The target is a bacterial FAS1 domain-containing protein.

Target sequence: MRKLMMTLAATTALAAPAYAQDMNIVETAAGAGNFTTLVAAVEAAGLVETLSGEGPFTVFAPTDEAFAALPEGTVEGLLADPEALAAVLTYHVVPGAVMSGDLSDGMTATTVNGADITVSIDMGTVMVNDATVSTADIEASNGVIHVIDSVILPPM

Starting binder: DEEEEERAERIAERVYRALKRALGGEISEEDWEELYEIIKEALREAKENRDEFIEKFKEFVKKYSPTVRVPFIIALAAAAAELMQ

Structure prediction before any mutation:
Amino acid sequence: MRKLMMTLAATTALAAPAYAQDMNIVETAAGAGNFTTLVAAVEAAGLVETLSGEGPFTVFAPTDEAFAALPEGTVEGLLADPEALAAVLTYHVVPGAVMSGDLSDGMTATTVNGADITVSIDMGTVMVNDATVSTADIEASNGVIHVIDSVILPPM
Amino acid sequence: DEEEEERAERIAERVYRALKRALGGEISEEDWEELYEIIKEALREAKENRDEFIEKFKEFVKKYSPTVRVPFIIALAAAAAELMQ
């Protein structure tokens, strides 16, 4: 039952990429290990089925460090107003598959929240509102994930 | 009525499992048991006593760093939002 038997029979590198393409956005974020806050929020909100749907979706995924950097008053305000949290979560989702190559400086995109995000590109650095995209174009079976270094908050 | 309470309990169990999967090694087993009871109470009492259980929860998690505390707060808020719909 050791992997050595499979390694001997199928050592081609092509098999591994196919398995990565089979995971949806939620599974991909969960497997990465640094989106535990986002995944827990999505699971707690009952949004796994929605985000596992056909899509395509583009998700701007804050890291665990991005969530931890939220001001304490902001985090406590979201706990006191759960509907505000739903608005924040849906502000991170854009309908459609938006690759980094589709982005241009000054572009806006309408989120599932209904409010727009604004893309800025300066000397190769891509930002969404005030958040920097640290890793772009993580492909999932039903969409695209762009990693951001801070949580984006919808306008009032 | 009883269906609403069962839904809240299912959501509480989902929140607990999600958080335990994410943070299992960061929190003692005794604290997990207490957290589960607080989460259940917070979601079951969403209509009238929510603020009291939210304050109890916030006080309980203050002993943890932001990398542990924030996931708990965000997940509970997300579950409460889903329950209210």
């Amino acid at each position: 039952m050791r992997k050595l038997m499979m390694t001997l029979a199928a050592t081609t590198a092509l098999a591994a990429p196919a398995y990565a393409q089979d995971m949806n956005i939620v599974e991909t974020a969960a497997g990465a290990g640094n989106f535990t806050t986002l995944v827990a929020a999505v699971e707690a909100a009952g949004l796994v089925e929605t985000l596992s749907g056909e899509g395509p979706f583009t998700v701007f995924a804050p890291t665990d460090e991005a969530f931890a950097a939220l001001p304490e008053g902001t985090v406590e305000g979201l706990l006191a107003d759960p509907e505000a949290l739903a608005a924040v979560l849906t502000y991170h989702v854009v309908p459609g598959a938006v690759m980094s190559g589709d982005l241009s400086d000054g572009m806006t995109a309408t989120t599932v929240n209904g409010a727009d995000i604004t893309v800025s590109i300066d000397m190769g650095t891509v930002m969404v509102n005030d958040a920097t995209v640290s890793t772009a174009d993580i492909e999932a079976s039903n969409g695209v994930i762009h990693v951001i270094d801070s949580v984006i908050l919808p306008p009032m | 009525d009883e269906e609403e309470e069962e839904r809240a309990e299912r959501i509480a169990e989902r929140v607990y499992r999600a958080l335990k999967r994410a943070l299992g090694g960061e929190i003692s087993e005794e604290d997990w048991e207490e957290l589960y009871e607080i989460i259940k109470e917070a979601l079951r009492e969403a209509k009238e006593n929510r603020d009291e259980f939210i304050e109890k929860f916030k006080e309980f998690v203050k002993k943890y760093s932001p990398t542990v505390r924030v996931p708990f707060i965000i997940a509970l808020a997300a579950a409460a939002a889903e329950l209210m719909q």

Every structure here is a prediction, and every change in binding is a computer model's judgment of that structure, not a measurement.

Problem: What does L76→D do, in the binder's fourth helix?

Solution: This variant is predicted to bind more weakly than the starting design, which remains the baseline. Binder L76 rests against target L79. With aspartate there, the model cannot place the binder reliably, so there are no new contacts to read. Putting a negative charge beside a greasy leucine is a plausible cause.

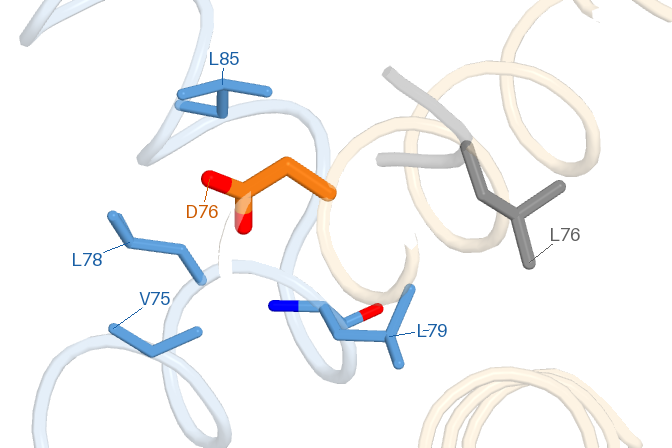
L76→D laid onto the earlier pose near target V75, L78, L79 and L85, with the old side chain gray, the new one orange and target residues blue. These views use one predicted model apiece and draw its polar contacts as dashes; the text goes by what most predictions agree on, which may be fewer bonds.

Problem: How does A78→P fare in the same helix?

Solution: It scores below the baseline and is dropped. The methyl group of binder A78 nestles among target A41, A44 and A45, while the proline variant has no trustworthy docked position. Proline lacks the backbone NH that a helix uses for hydrogen bonding, so it may distort this stretch of the binding surface.

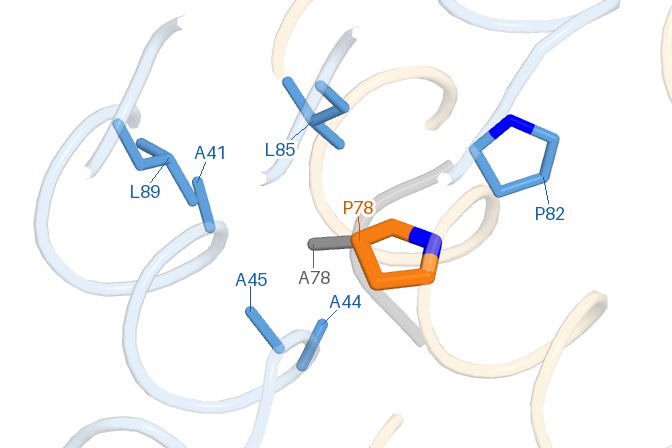
A78→P among target A41, A44, A45, P82, L85 and L89.

Problem: What follows from E82→N, near the end of the fourth helix?

Solution: The predicted gain is large, and this variant becomes the baseline. Binder E82 simply leans on target A45. Asparagine keeps that contact and adds a hydrogen bond to the backbone of target A44, while binder V70 picks up target A68. Backbone carbonyls at the end of a target helix often lack partners, and a neutral amide can donate a hydrogen bond to one where a charged glutamate cannot. That probably explains much of the gain.

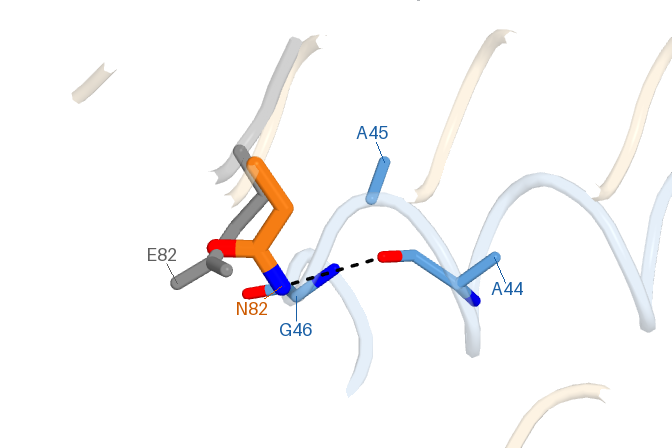
E82→N beside target A44, A45 and G46.

Problem: What about V70→N, toward the other end of that helix?

Solution: The modelled interaction gets much weaker, so valine stays. Binder V70 sits against target F67, A68 and V75. Asparagine still meets V75, but trades the nonpolar contacts with F67 and A68 for a hydrogen bond to the F67 backbone. Binder L23 and P71 also reach target T36. In this baseline, those additions apparently fail to repay the lost packing.

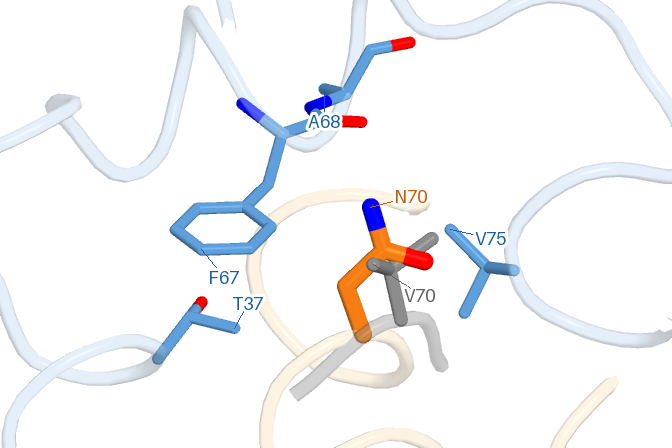
V70→N with target T37, F67, A68 and V75.

Problem: Does F72→I, also in the fourth helix, make a difference?

Solution: Predicted binding is improved, and the edit is carried forward. Neither side chain makes lasting contact with the target. Elsewhere, binder F57 gains target L79 and binder M84 gains target E83, while binder A75 loosens from target A40. The benefit looks indirect, perhaps a change in how the binder's helices settle together.

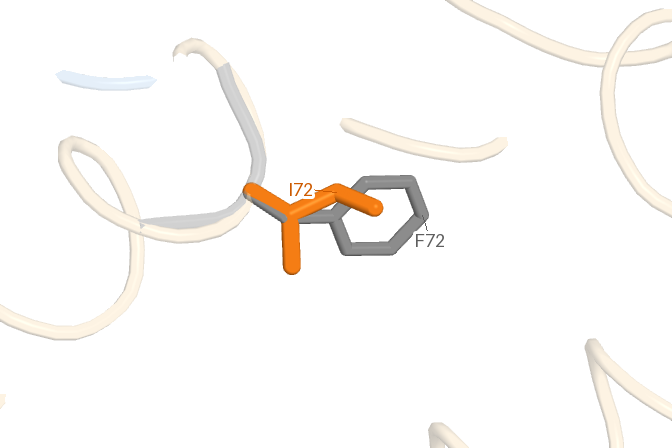
F72→I, with no target residue near enough to draw.

Problem: How does the baseline respond to A78→S?

Solution: The result is a predicted loss, and alanine is retained. Serine touches the same target residues, A41, A44 and A45, so the contacts alone don't explain it. A hydroxyl is likely costly to bury among methyl groups, and serine also favors helices less than alanine does.

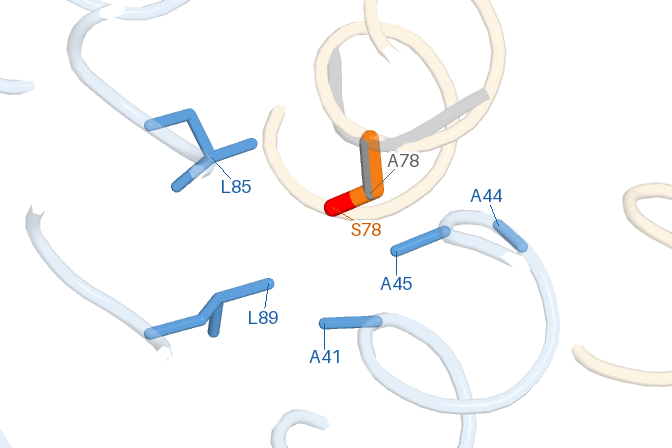
A78→S surrounded by target A41, A44, A45, L85 and L89.

Problem: What is the effect of A75→R, midway along the fourth helix?

Solution: This variant scores far below the baseline and is discarded. Binder A75 only grazes target A40 and A44. Arginine makes firmer contact with A40, but the binder's first helix pays for it: V15, A18 and A22 lose target A44, A40 and T36, respectively. The long side chain seems to wedge that helix away from the target.

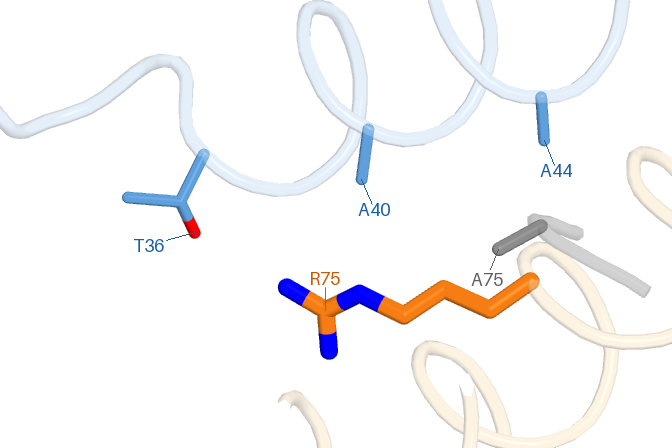
A75→R facing target T36, A40 and A44.

Problem: What happens with V15→A, in the binder's first helix?

Solution: The variant is predicted to bind more tightly and takes over as the baseline. Binder V15 presses against target A44, which alanine merely brushes. Meanwhile binder R14 forms a salt bridge with target E49, and binder P66 loses target A68. The smaller residue may let the helix shift enough for the charges to pair.

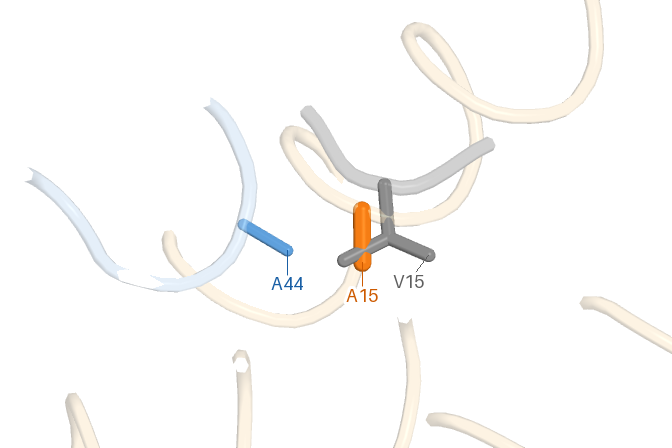
V15→A next to target A44.

Problem: How do R14→Y, F57→L, I74→M and A78→S fare together?

Solution: Predicted binding is sharply reduced, and none of them is kept. Tyrosine at binder position 14 gives up the salt bridge with target E49 and only skims target E43. Binder L57 still meets target L79, and binder M74 keeps isoleucine's partners, target T37, F67 and L85. Binder S78 adds a hydrogen bond to the backbone of target A41. The missing salt bridge is a suspect, as is the serine, which was unfavorable on its own, but the loss cannot be assigned to any one edit.

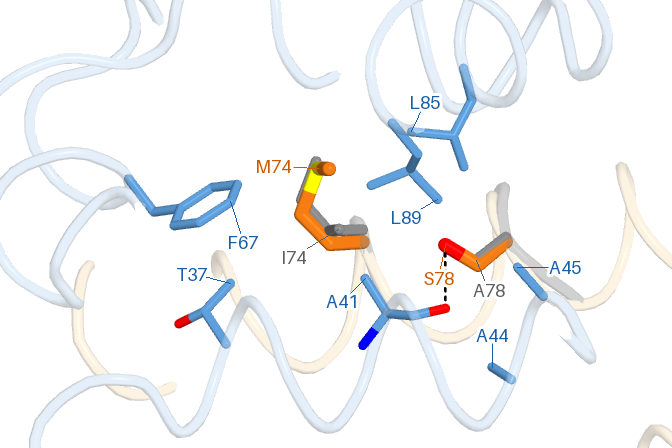
I74→M and A78→S with target T37, A41, A44, A45, F67, L85 and L89.

Problem: What comes of E6→R, early in the first helix?

Solution: Predicted binding is essentially unchanged, so the baseline stands. Neither residue engages the target, which probably explains why reversing the charge matters so little. A hydrogen bond appears between binder R50 and the backbone of target L79, without evident benefit.

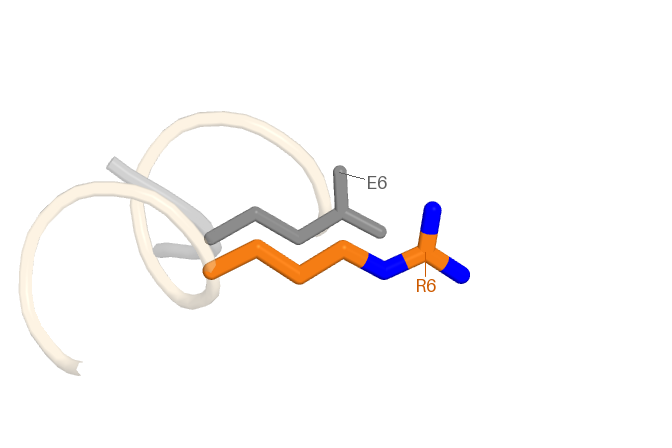
E6→R, with no target residue within drawing range.

Problem: And A22→R, farther along the first helix?

Solution: The modelled interaction gets weaker, and the edit is set aside. Binder A22 touches target T36. Arginine keeps that contact, reaches target V39 and forms a salt bridge with target E43, but binder R14 loses its bridge to target E49. Since E43 already pairs with binder R21 in the baseline, another arginine there may be worth less than the pairing it costs.

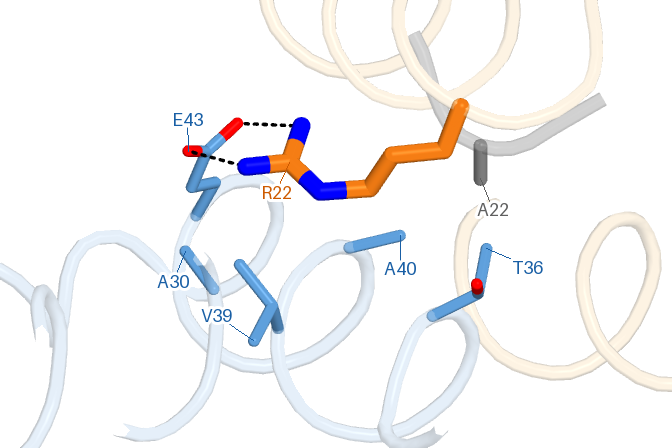
A22→R near target A30, T36, V39, A40 and E43.

Problem: Where does P71→N, early in the fourth helix, leave the design?

Solution: It brings a large predicted loss, so proline remains. Binder P71 lies against target T37. With asparagine, the binder docks differently, and position 71 ends up beside M156, the target's last residue. Proline's rigid, nonpolar ring may help seat this end of the helix.

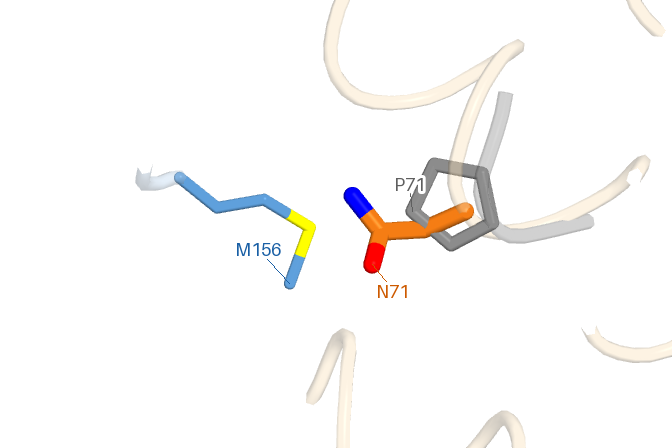
P71→N near target M156, with the old binder laid onto the new pose.

Problem: What do R21→N, T67→V, I74→Y and A80→V do in combination?

Solution: The variant is predicted to bind far more weakly, and the baseline holds. Binder position 21 loses its salt bridge with target E43, position 67 loses a faint touch on target A68, and position 80 stays against target P82. Tyrosine at binder position 74 keeps target T37, F67 and L85 and extends to target L70, V75 and L78. However, binder V70 loses target A68 and V75, and binder M84 loses target P82. The ring may crowd its neighbors, though the other edits could equally be responsible.

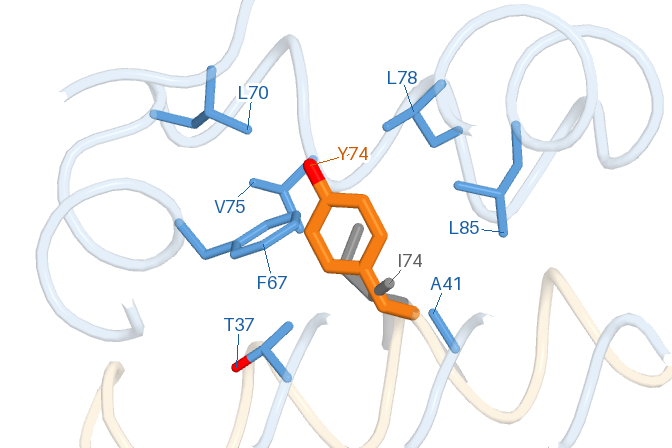
I74→Y amid target T37, A41, F67, L70, V75, L78 and L85.

Problem: How does N82→I compare with the baseline?

Solution: It scores far below it, and asparagine stays. Isoleucine still touches target A45, but its side chain cannot hydrogen bond to the backbone of target A44. The bridge from binder R14 to target E49 also goes, as do the contacts of binder V70 with target A68 and binder M84 with target E83. With glutamate and isoleucine both well behind asparagine, the backbone hydrogen bond looks like an anchor for the wider interface.

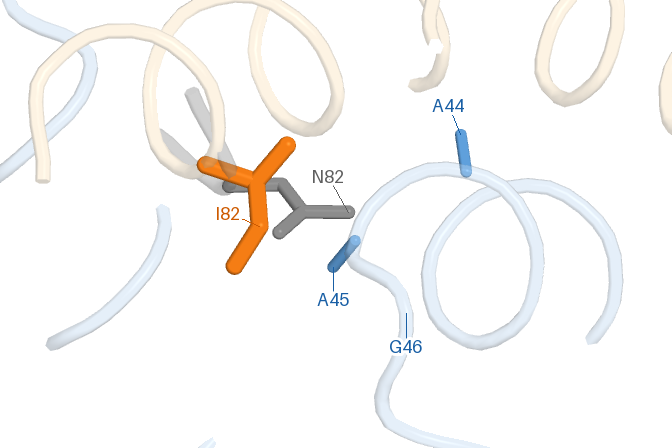
N82→I alongside target A44, A45 and G46.

Problem: What is the result of I54→V, E55→R and F57→V in the third helix, together with L76→M?

Solution: The modelled interaction gets stronger, and all four edits enter the baseline. Binder V54 settles against target L79 and A80, where isoleucine only grazed L79. Binder V57 keeps L79, M76 eases away from it, and position 55 remains out of contact. Binder F53 now meets target L79, binder R50 meets target P82, and binder K58 forms a salt bridge with target E76, although binder V70 loses target A68. Smaller side chains may let the third helix approach more closely, but no edit can be credited individually.

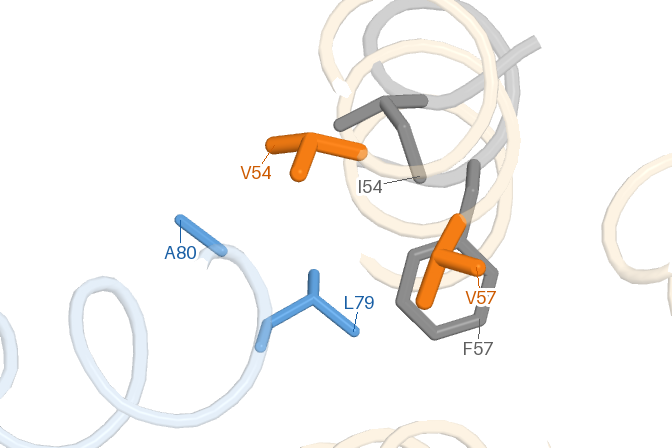
I54→V and F57→V opposite target L79 and A80.

Problem: What does V70→N do on the present baseline?

Solution: It scores about level with the baseline, and valine is kept. Here binder V70 touches target F67 and V75 but no longer A68. Asparagine retains V75 and hydrogen bonds to the backbones of both F67 and A68. With less packing to lose and more hydrogen bonding to gain, the exchange seems to break even. An edit that was very costly earlier can be neutral once its surroundings change.

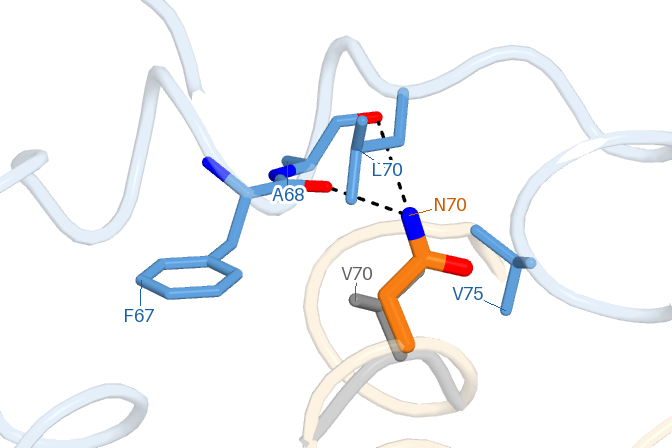
V70→N by target F67, A68, L70 and V75.

Problem: How do R50→K, V57→F, P71→A and I73→K perform as a set?

Solution: Predicted binding is greatly reduced, and the set is dropped. Binder R50 hydrogen bonds to the backbone of target A80, rests on A80 and P82, and forms a salt bridge with target E83. Lysine keeps only a light touch on A80. Binder F57 hardly reaches target L79, while binder A71 still meets target T37. Binder K73 gains a salt bridge with target E76, but puts a charged residue against nonpolar target V75 and L79. Any of these edits could contribute.

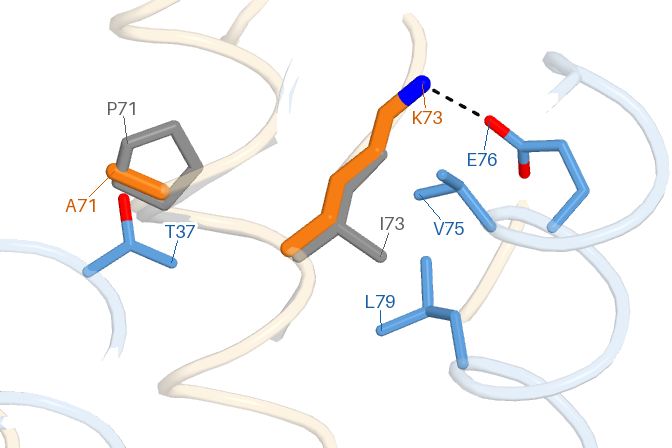
I73→K and P71→A with target T37, V75, E76 and L79.

Problem: What happens with A78→Y?

Solution: The modelled interaction gets much weaker, so alanine stays. Tyrosine keeps target A41, A44 and A45, reaches target L85, A86 and L89, and hydrogen bonds to the backbones of L85 and L89. Yet binder I74 loses target F67, and binder R14 loses target E49. The ring probably props the surfaces apart, illustrating that more contacts at one position need not improve the whole interface.

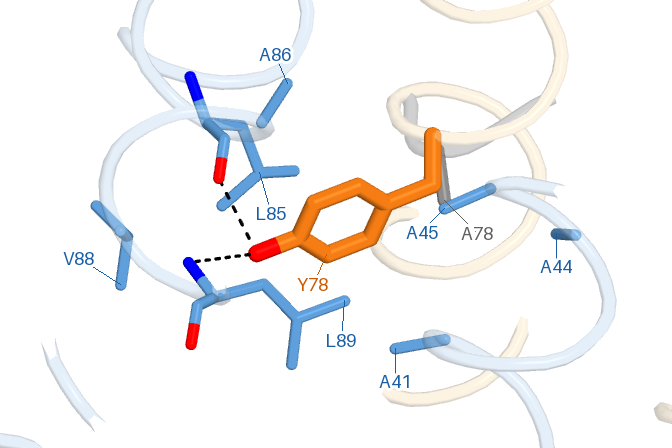
A78→Y against target A41, A44, A45, L85, A86, V88 and L89.

The best design overall carries V15→A, I54→V, E55→R, F57→V, F72→I, L76→M and E82→N. It is predicted to bind far more tightly than the starting design, and the model is confident in its interface.

Final binder: DEEEEERAERIAERAYRALKRALGGEISEEDWEELYEIIKEALREAKENRDEFVRKVKEFVKKYSPTVRVPIIIAMAAAAANLMQ

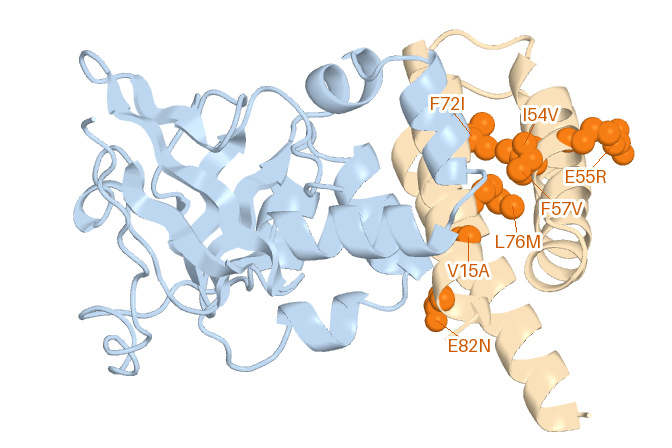
The final complex, with the target pale blue, the binder pale orange and side chains that differ from the start shown as orange spheres.

For this target, the predictions favor a close, largely nonpolar fit along the binder's fourth helix. Binder V70, P71, I73, I74 and A77 cover target T37, F67, V75, L79 and L85, while binder A80, A81 and M84 gather around target P82. Binder F53, V54 and V57 add further cover for target L79. Facing the alanine-rich target helix from A40 to A45, the model prefers alanine at binder positions 15, 22, 75 and 78.

Around that core, the clearest polar preference is asparagine at binder position 82, hydrogen bonded to the backbone of target A44. The favored design also pairs binder R14, R21, R50 and K58 with target E49, E43, E83 and E76, respectively, though none of those binder residues was edited alone.

The predictions argue against arginine at binder positions 22 and 75, aspartate at 76, asparagine at 71, and proline, serine or tyrosine at 78. Asparagine at 70 is neutral at best. Above all, they disfavor large side chains that win contacts locally while pulling the rest of the binder out of place.